Scientist: A tryptophan, one of a close pair, marks the site on our target, GDP-mannose pyrophosphatase from Alphaproteobacteria.

The target sequence is MAVEETKADPFQITARRIVYENAWITVEHQDVVRPDGKPGIYGIVRFANRAVGVLPIDDQGYVWLVGQYRRPLAAWSWEMPEGGVPHDEDLMAGARRELEEETGLRAAHLIRVLDLDLSNSVSDETATCFVAYGLSQGLAAPEGTEILSQRRIHFSKLMEEVVTGEIRDSLTVATVYRTYHLVHTNQLPVVLSQAMLAMPEGD

The starting minibinder is SLSDDEIEIEIHAIALDVIEEVADADADEAEELLEETAEELQELLDELVERQGGDKGDIISFRLRVRNADGDVDGFQYPPPSN

Folding the sequences together gives this model.
């Protein structure tokens, strides 16, 4: 898909076909003429949804993470709440929905803090990350079956886990570093920033 | 011995198994299955909390909801509700 402004694409598509498709992705194979004029191929993974992530910070400077098994990496991952937003849904509305679905939380304030391209030599997936504060309990308990693992972790300890590589999810890592930057550039409420930097006594 | 991640994976495997078992169970059978599963999950979750220093700022929580053959929803929560 072309962005709003189109520069001359140095590849020329000579043939294309969809080689795999499901509800989440489409994999397209292209035969191309490469920028050096030689024949080549390009495989593109196109995503149905835009990714969002929400870092929810409570008034005591604690962050709510969710845990899940990530099949592509065969590993457990602690992450901020994340989800997909269809192109016909507003990103802010989708982010609020995903936060409530995964944690039961609502936020008085949700601010957009990052826009990211993900694996952009292979895919068109984008992500938008938010910081949420002014948290309260919402009403979204999923109907039926549910498995939900959560951690409430102080922001300063979360930063340590990001720095040491214990937290590896790219949206979470990027948003935690960005939030640290917001704190130190006075872009968050001062009382919230103070709570985030002051680890409670006794660790 | 299991790493913290391996314990989390085991908790989820146990939860998936009980969701499947309860789906075909009547209310009495589902309650018994959930009680047995809750004891097992409690032990694993207690282990995680002990490894991470317990109440020193990190709160590990877990929630499981199941639906039995009659459509009734029941669950397990960690830590248990305080009151």
């Amino acid at each position: 898909m072309a962005v709003e402004e189109t520069k001359a694409d140095p590849f020329q598509i000579t043939a294309r076909r969809i080689v795999y498709e499901n509800a989440w992705i489409t994999v397209e194979h292209q035969d191309v003429v490469r920028p050096d004029g030689k024949p080549g191929i390009y495989g593109i993974v196109r995503f149905a949804n835009r990714a969002v992530g929400v870092l929810p910070i409570d008034d005591q400077g604690y962050v709510w993470l969710v845990g899940q098994y990530r099949r592509p990496l065969a590993a457990w991952s602690w992450e901020m709440p994340e989800g997909g937003v269809p192109h016909d849904e507003d990103l802010m509305a989708g982010a609020r929905r995903e936060l409530e679905e995964e944690t039961g939380l609502r936020a008085a304030h949700l601010i957009r803090v990052l826009d990211l391209d993900l694996s952009n030599s292979v895919s068109d997936e984008t992500a938008t990350c938010f910081v949420a504060y002014g948290l309260s309990q919402g009403l979204a308990a999923p109907e039926g079956t549910e498995i939900l693992s959560q951690r409430r972790i102080h922001f300063s300890k979360l930063m340590e886990e990001v720095v040491t590589g214990e937290i590896r999810d790219s949206l979470t890592v990027a948003t935690v570093y960005r939030t640290y930057h917001l704190v130190h550039t006075n872009q968050l409420p001062v009382v919230l920033s103070q709570a985030m930097l002051a680890m409670p006594e006794g660790d | 011995s299991l790493s913290d991640d391996e314990i989390e994976i085991e908790i989820h495997a146990i939860a998936l198994d009980v969701i499947e078992e309860v789906a075909d169970a009547d209310a009495d059978e589902a309650e018994e299955l959930l009680e047995e599963t809750a004891e097992e999950l409690q032990e694993l979750l207690d282990e995680l909390v002990e490894r991470q220093g317990g109440d020193k700022g990190d709160i590990i929580s877990f929630r499981l909801r199941v639906r039995n053959a009659d459509g009734d929803v029941d669950g397990f929560q960690y830590p248990p509700p305080s009151n």

How do they meet?

Colleague: Every structure and binding effect here is computed, not measured. The binder's first helix lies against the target's Trp76, Trp78 and Ile147, and its first strand pairs with the target strand from Glu146 to Arg152.

Scientist: The binder's His12 rests on the target's Trp76 and Ile147 and hydrogen-bonds to Ser149. What's the binding outcome of H12E?

Colleague: A large predicted reduction. Glu12 keeps the packing but loses the hydrogen bond, although the binder's Glu8 gains bonds to both target tryptophans. A carboxylate probably suits this greasy patch less than a ring does.

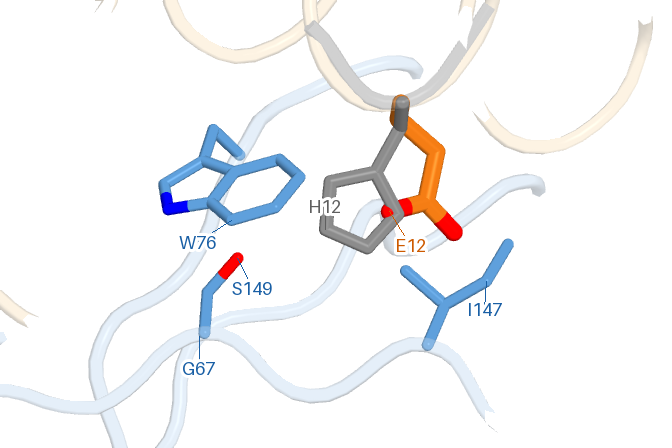
H12E near target Trp76, Ile147 and Ser149, with the old side chain gray, the new one orange and target residues blue. Throughout, dashed lines are the polar contacts of just the one model drawn; some don't hold up in repeat predictions, and the text doesn't count them.

Scientist: On the first strand, Asp58 touches the target's Ile153 and forms salt bridges with Arg151 and Lys157, but sits near Glu161. Ile59 pairs with target Arg152, and second-strand Val73 grazes target Gly144. In which direction do D58V, I59E and V73I push binding?

Colleague: Upward, by prediction, so this becomes the working design. Val58 packs against the target's Ile153 and Lys157, Glu59 adds a salt bridge to Arg152, and Ile73 settles on Gly144. The binder's Gly57 also gains a backbone bond to target His154. Moving the negative charge away from Glu161 may help, but no mutation can be credited alone.

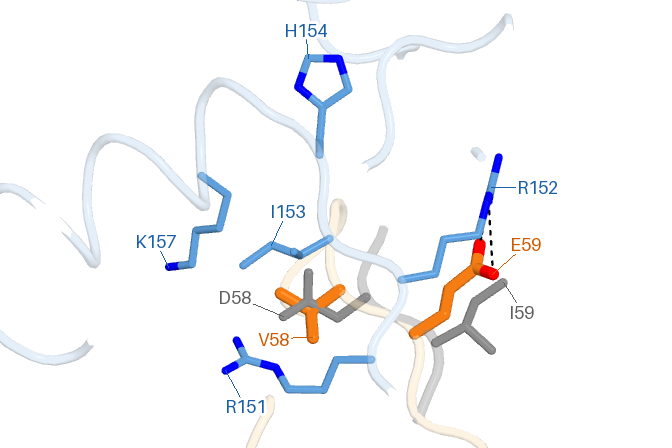
D58V and I59E beside target Arg151, Arg152, Ile153, His154 and Lys157.

Scientist: The binder's Glu8 lies on both target tryptophans, Phe62 covers target Ile147, Leu148 and Ser149, and Val66 brushes Thr145. Could E8A, F62M and V66T weaken the interaction?

Colleague: Yes, they likely weaken it greatly. Ala8 no longer reaches the target's Trp78, Met62 only skims the strand, and Thr66 stays marginal. Thinner packing is a plausible cause.

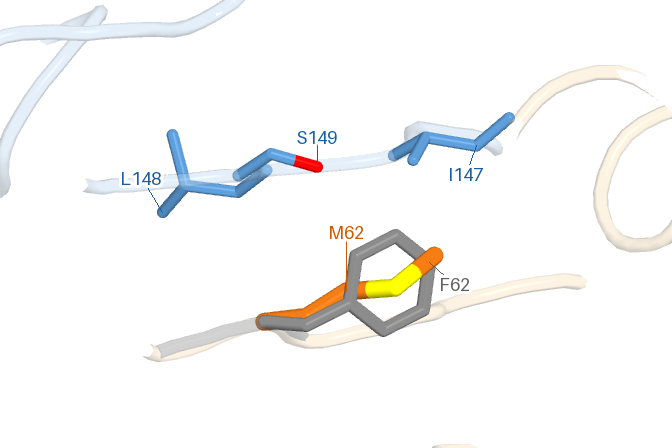
F62M against target Ile147, Leu148 and Ser149.

Scientist: The binder's Arg65 has a salt bridge and backbone pairing with target Glu146, plus a hydrogen bond to the backbone of Pro142. What does R65L do?

Colleague: No meaningful shift is predicted, so arginine stays. Leu65 keeps the pairing and packs on both target residues. The backbone bond seems to matter more than the charge.

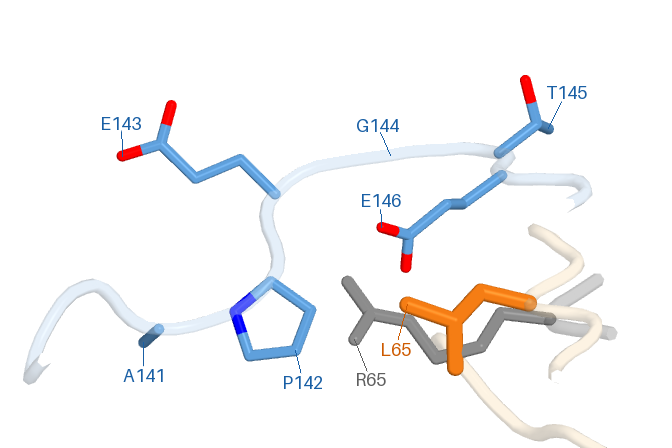
R65L beside the target stretch from Ala141 to Glu146.

Scientist: Back to helix residue Glu8, on the target's Trp76 and Trp78. Which way does E8W push binding?

Colleague: Upward in the model, and it joins the working design. Trp8 contacts both tryptophans and extends to target Ser149. Its broad indole probably buries more of that aromatic surface. Elsewhere, the binder's Asp55 now meets target Lys157, and Ser61 hydrogen-bonds to Gln150.

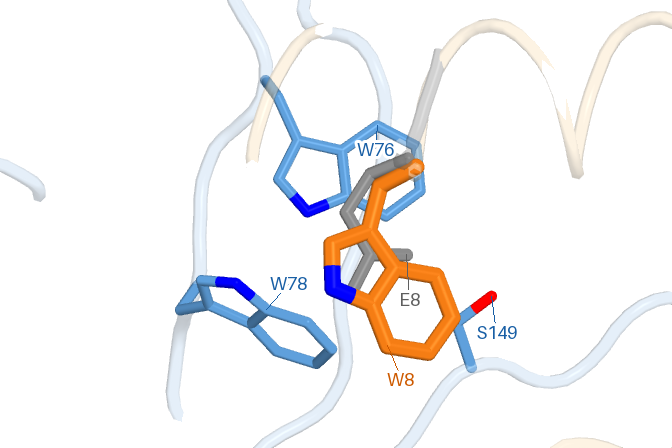
E8W with target Trp76, Trp78 and Ser149.

Scientist: The binder's Ala15 touches target Ile147, and loop residue Gly57 pairs with His154. Arg63 pairs with target Leu148 and forms a salt bridge with Glu146. Could A15S, G57Q and R63H weaken things?

Colleague: Yes, severely by prediction, and the working design stands. No reliable docked arrangement emerges, so contacts can't explain it. Losing glycine's flexibility or arginine's reach is only a guess.

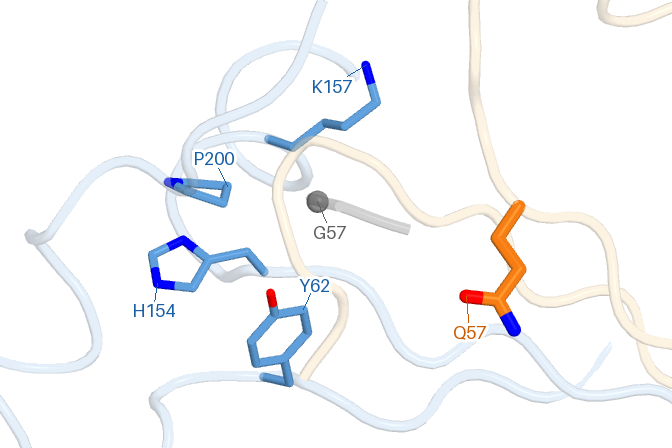
G57Q laid onto the earlier design's pose, near target Tyr62, His154, Lys157 and Pro200.

Scientist: Arg65 still lies against the target's Pro142 and Glu146. What's the outcome of R65Q?

Colleague: Essentially no computed change, and it isn't adopted. Gln65 keeps the strand pairing and trades the salt bridge for hydrogen bonds to the backbone of target Pro142 and Gly144. Again, the charge appears dispensable.

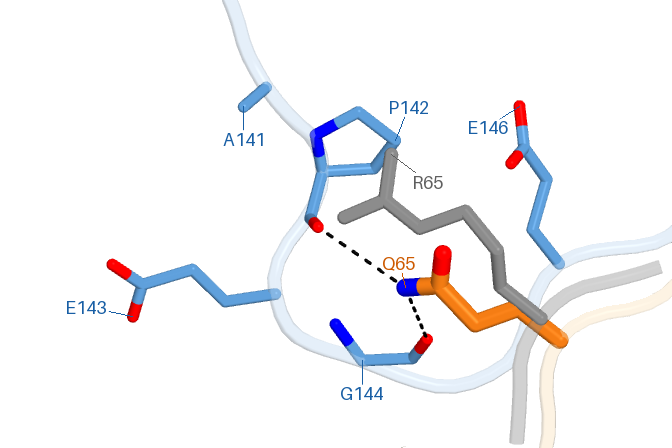
R65Q near target Pro142, Gly144 and Glu146.

Scientist: The binder's Trp8 covers the tryptophan pair and Ser149 of the target, His12 sits on Trp76 and Ile147, and Leu64 grazes Glu146 and Ile147. Where do W8Y, H12Y and L64Q take binding?

Colleague: Far downward, by prediction, with no trustworthy placement of the binder. Simply keeping rings on the helix seems insufficient, although the polar Gln64 could equally be responsible.

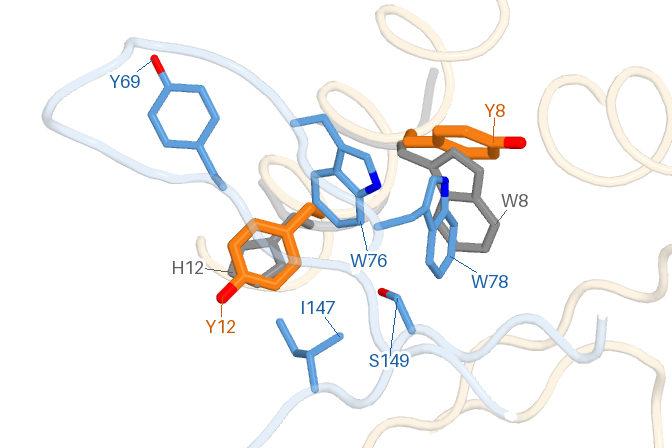
H12Y and W8Y near target Tyr69, Trp76, Trp78, Ile147 and Ser149.

Scientist: Helix residue Ile19 contacts the target's Thr145 and Ile147, Glu59 has its salt bridge to Arg152, and Leu64 is peripheral. Could I19H, E59W and L64I weaken the interaction?

Colleague: Yes, they likely weaken it. His19 makes no lasting contact, and Ile64 stays peripheral. Trp59 keeps its backbone pairing and reaches target Tyr62, but gives up the salt bridge. The lost helix packing and charge pair may both contribute.

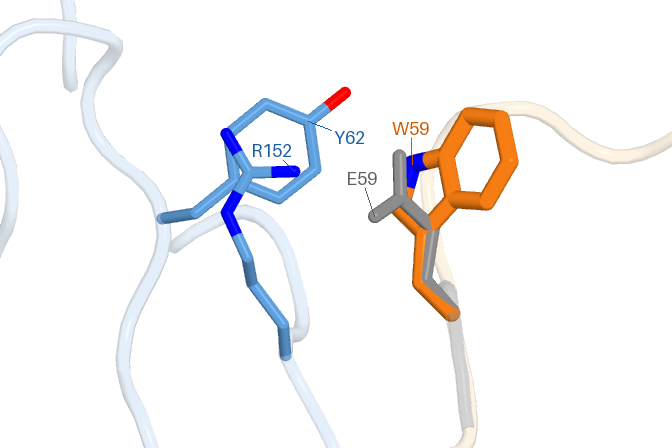
E59W between target Tyr62 and Arg152.

Scientist: Loop residue Asp55 forms a salt bridge with the target's Lys157, Phe62 lies on Ile147 and Ser149, and Val66 just reaches Thr145. What comes of D55H, F62L and V66N?

Colleague: A steep predicted reduction. His55 drifts from the target, and Leu62 retains only Ser149. Asn66 gains a hydrogen bond to target Thr145, which apparently can't offset the losses. As with methionine, replacing Phe62 accompanies a drop, though neither mutant isolates it.

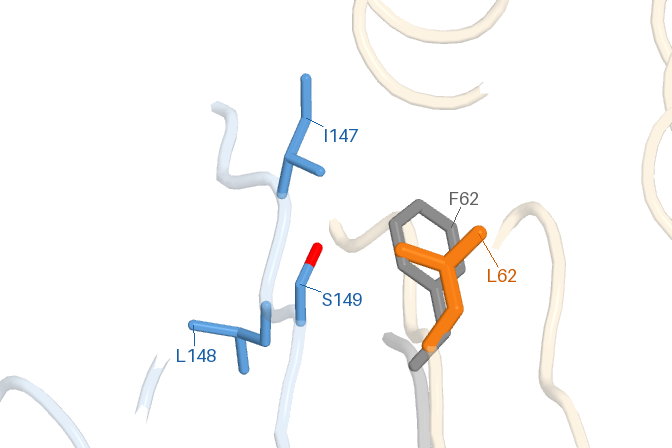
F62L beside target Ile147, Leu148 and Ser149.

Scientist: The binder's Asp5 touches target Trp76, Ser61 bonds to Gln150 through backbone and side chain, and Leu64 skirts the target strand. In which direction do D5N, S61E and L64N push binding?

Colleague: Sharply downward in the prediction. The complex is too uncertain to read contacts from. Glutamate might fit poorly in serine's place, or asparagine might destabilize the binder's strand.

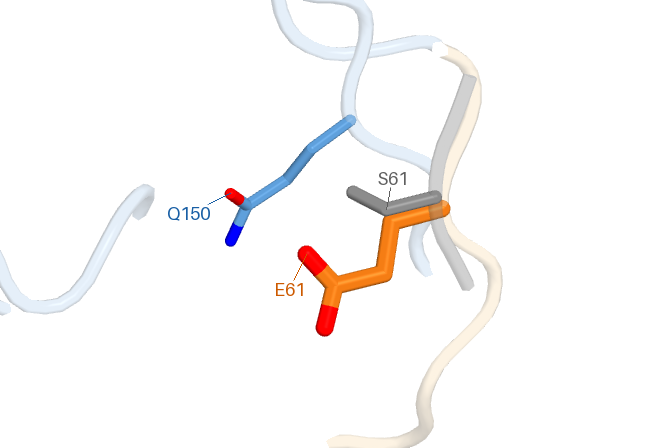
S61E next to target Gln150.

Scientist: Ile60 lightly contacts the target's Gln150 and Arg151, Arg65 pairs with Glu146, and Val66 brushes Thr145. Could I60E, R65K and V66P weaken the interaction?

Colleague: Yes, a large loss is expected, again without a dependable structure. Position 65 tolerates leucine and glutamine, so suspicion falls on the other mutations. Proline lacks the amide hydrogen that sheets use, and Glu60 puts charge in a hydrophobic residue's place.

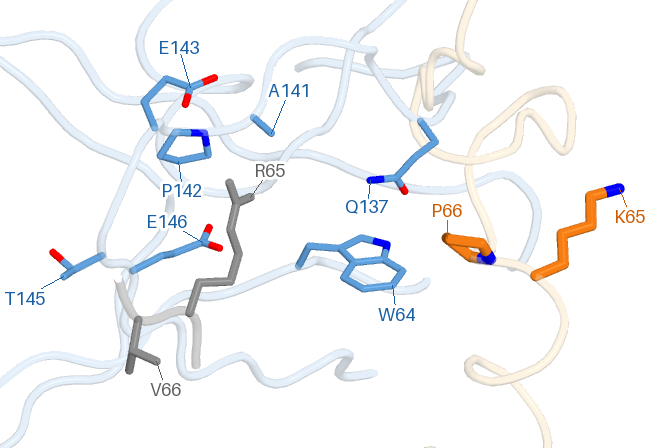
R65K and V66P laid onto the earlier design's pose, near target Pro142, Glu143, Thr145 and Glu146.

Scientist: The binder's Trp8 spans target Trp76, Trp78 and Ser149. What's the binding outcome of W8K?

Colleague: A large computed reduction. Lys8 touches only Trp76, and the binder's Asp5 loses its contact there. Lysine can interact favorably with aromatic rings, but its slim chain probably can't replace the indole's coverage.

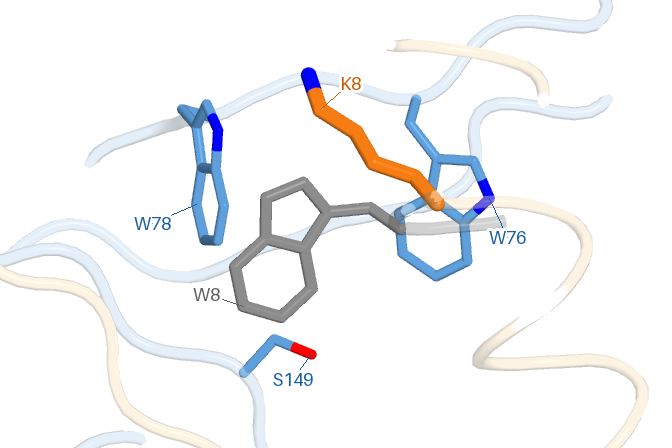
W8K with target Trp76, Trp78 and Ser149.

Scientist: Ala15, on the helix, sits against the target's Ile147. Which way does A15V move binding?

Colleague: Downward, the model says. Val15 still touches Ile147, but the binder's neighboring Leu16 no longer does. The branched side chain may hold the helix away, and valine also favors helices less than alanine.

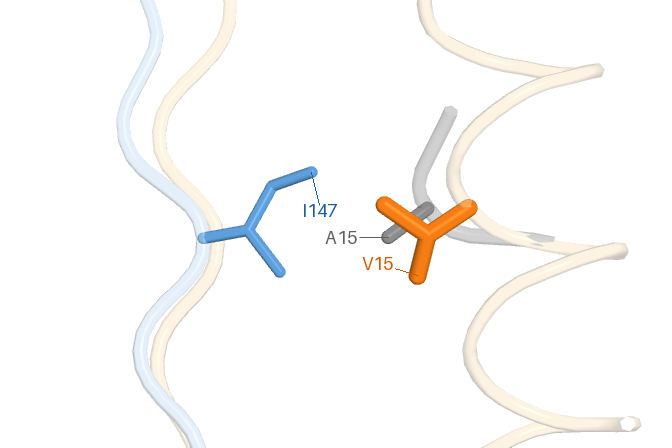
A15V against target Ile147.

Scientist: Trp8 and His12 share the target's Trp76 and also reach Trp78 and Ile147, respectively. Strand residue Arg67 skims the target loop from Glu143 to Thr145. Could W8V, H12Y and R67N weaken the interaction?

Colleague: Yes, they likely weaken it a great deal. Val8 reaches only Trp76, which the binder's Ile9 no longer touches. Tyr12 keeps its packing and hydrogen-bonds to target Ser149, while Asn67 rests on Gly144. Lost coverage at position 8 would fit the lysine result, but isn't isolated here.

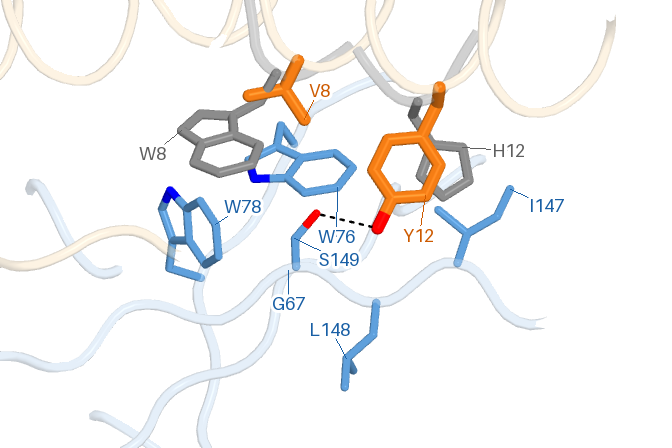
H12Y and W8V near target Trp76, Trp78, Ile147 and Ser149.

Scientist: The binder's Asp5 lies on target Trp76, Val58 on Ile153 and Lys157, and Arg67 at the loop's edge. What's the outcome of D5L, V58W and R67N?

Colleague: A large predicted reduction. Leu5 keeps its contact, and Asn67 remains marginal. Trp58 packs on the target's Arg151 and Ile153 but leaves Lys157, against which the binder's Asp55 also stops packing. Bulk may disturb this corner, though the contacts don't settle the cause.

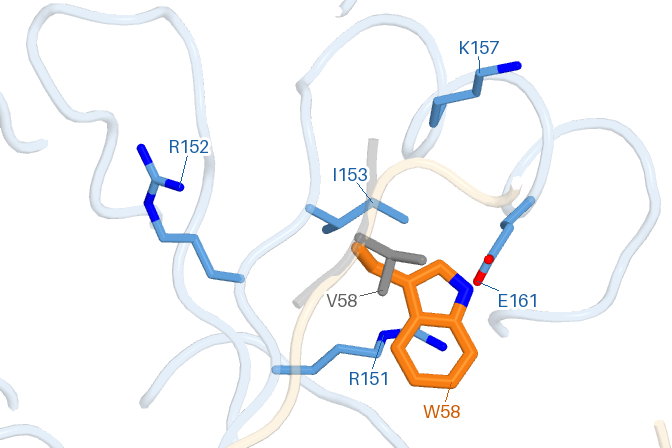
V58W among target Arg151, Arg152, Ile153, Lys157 and Glu161.

Scientist: Which design comes out best overall?

Colleague: The one carrying E8W, D58V, I59E and V73I. It is predicted to bind far better than the start, with a confidently modelled interface.

Its sequence is SLSDDEIWIEIHAIALDVIEEVADADADEAEELLEETAEELQELLDELVERQGGDKGVEISFRLRVRNADGDIDGFQYPPPSN

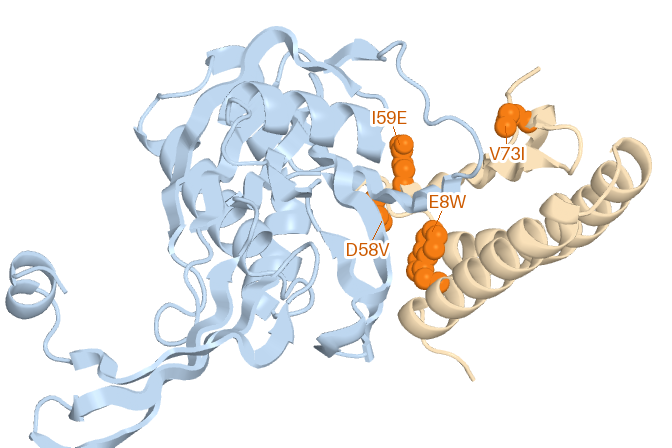
The whole final complex, with the target pale blue, the binder pale orange and side chains that differ from the start as orange spheres.

Scientist: So what does this target want from a binder?

Colleague: The predictions favor a helix and strand working together. On the helix, single mutations support tryptophan at 8 over the target's Trp76 and Trp78, histidine over glutamate at 12, and small alanine at 15. That alanine sits against target Ile147, alongside the binder's Leu16 and Ile19.

The binder should also keep its backbone pairing through positions 57, 59, 61, 63 and 65, where the last accepts varied side chains. Evidence from combined mutations favors Phe62 over the target strand, compact Val58 on target Ile153, and acidic residues at 55 and 59 facing target Lys157 and Arg152.

The predictions argue against shrinking position 8, putting an acid at 12 or crowding 15. More tentatively, they disfavor proline in the strand and polar replacements for the binder's Ile60 and Leu64.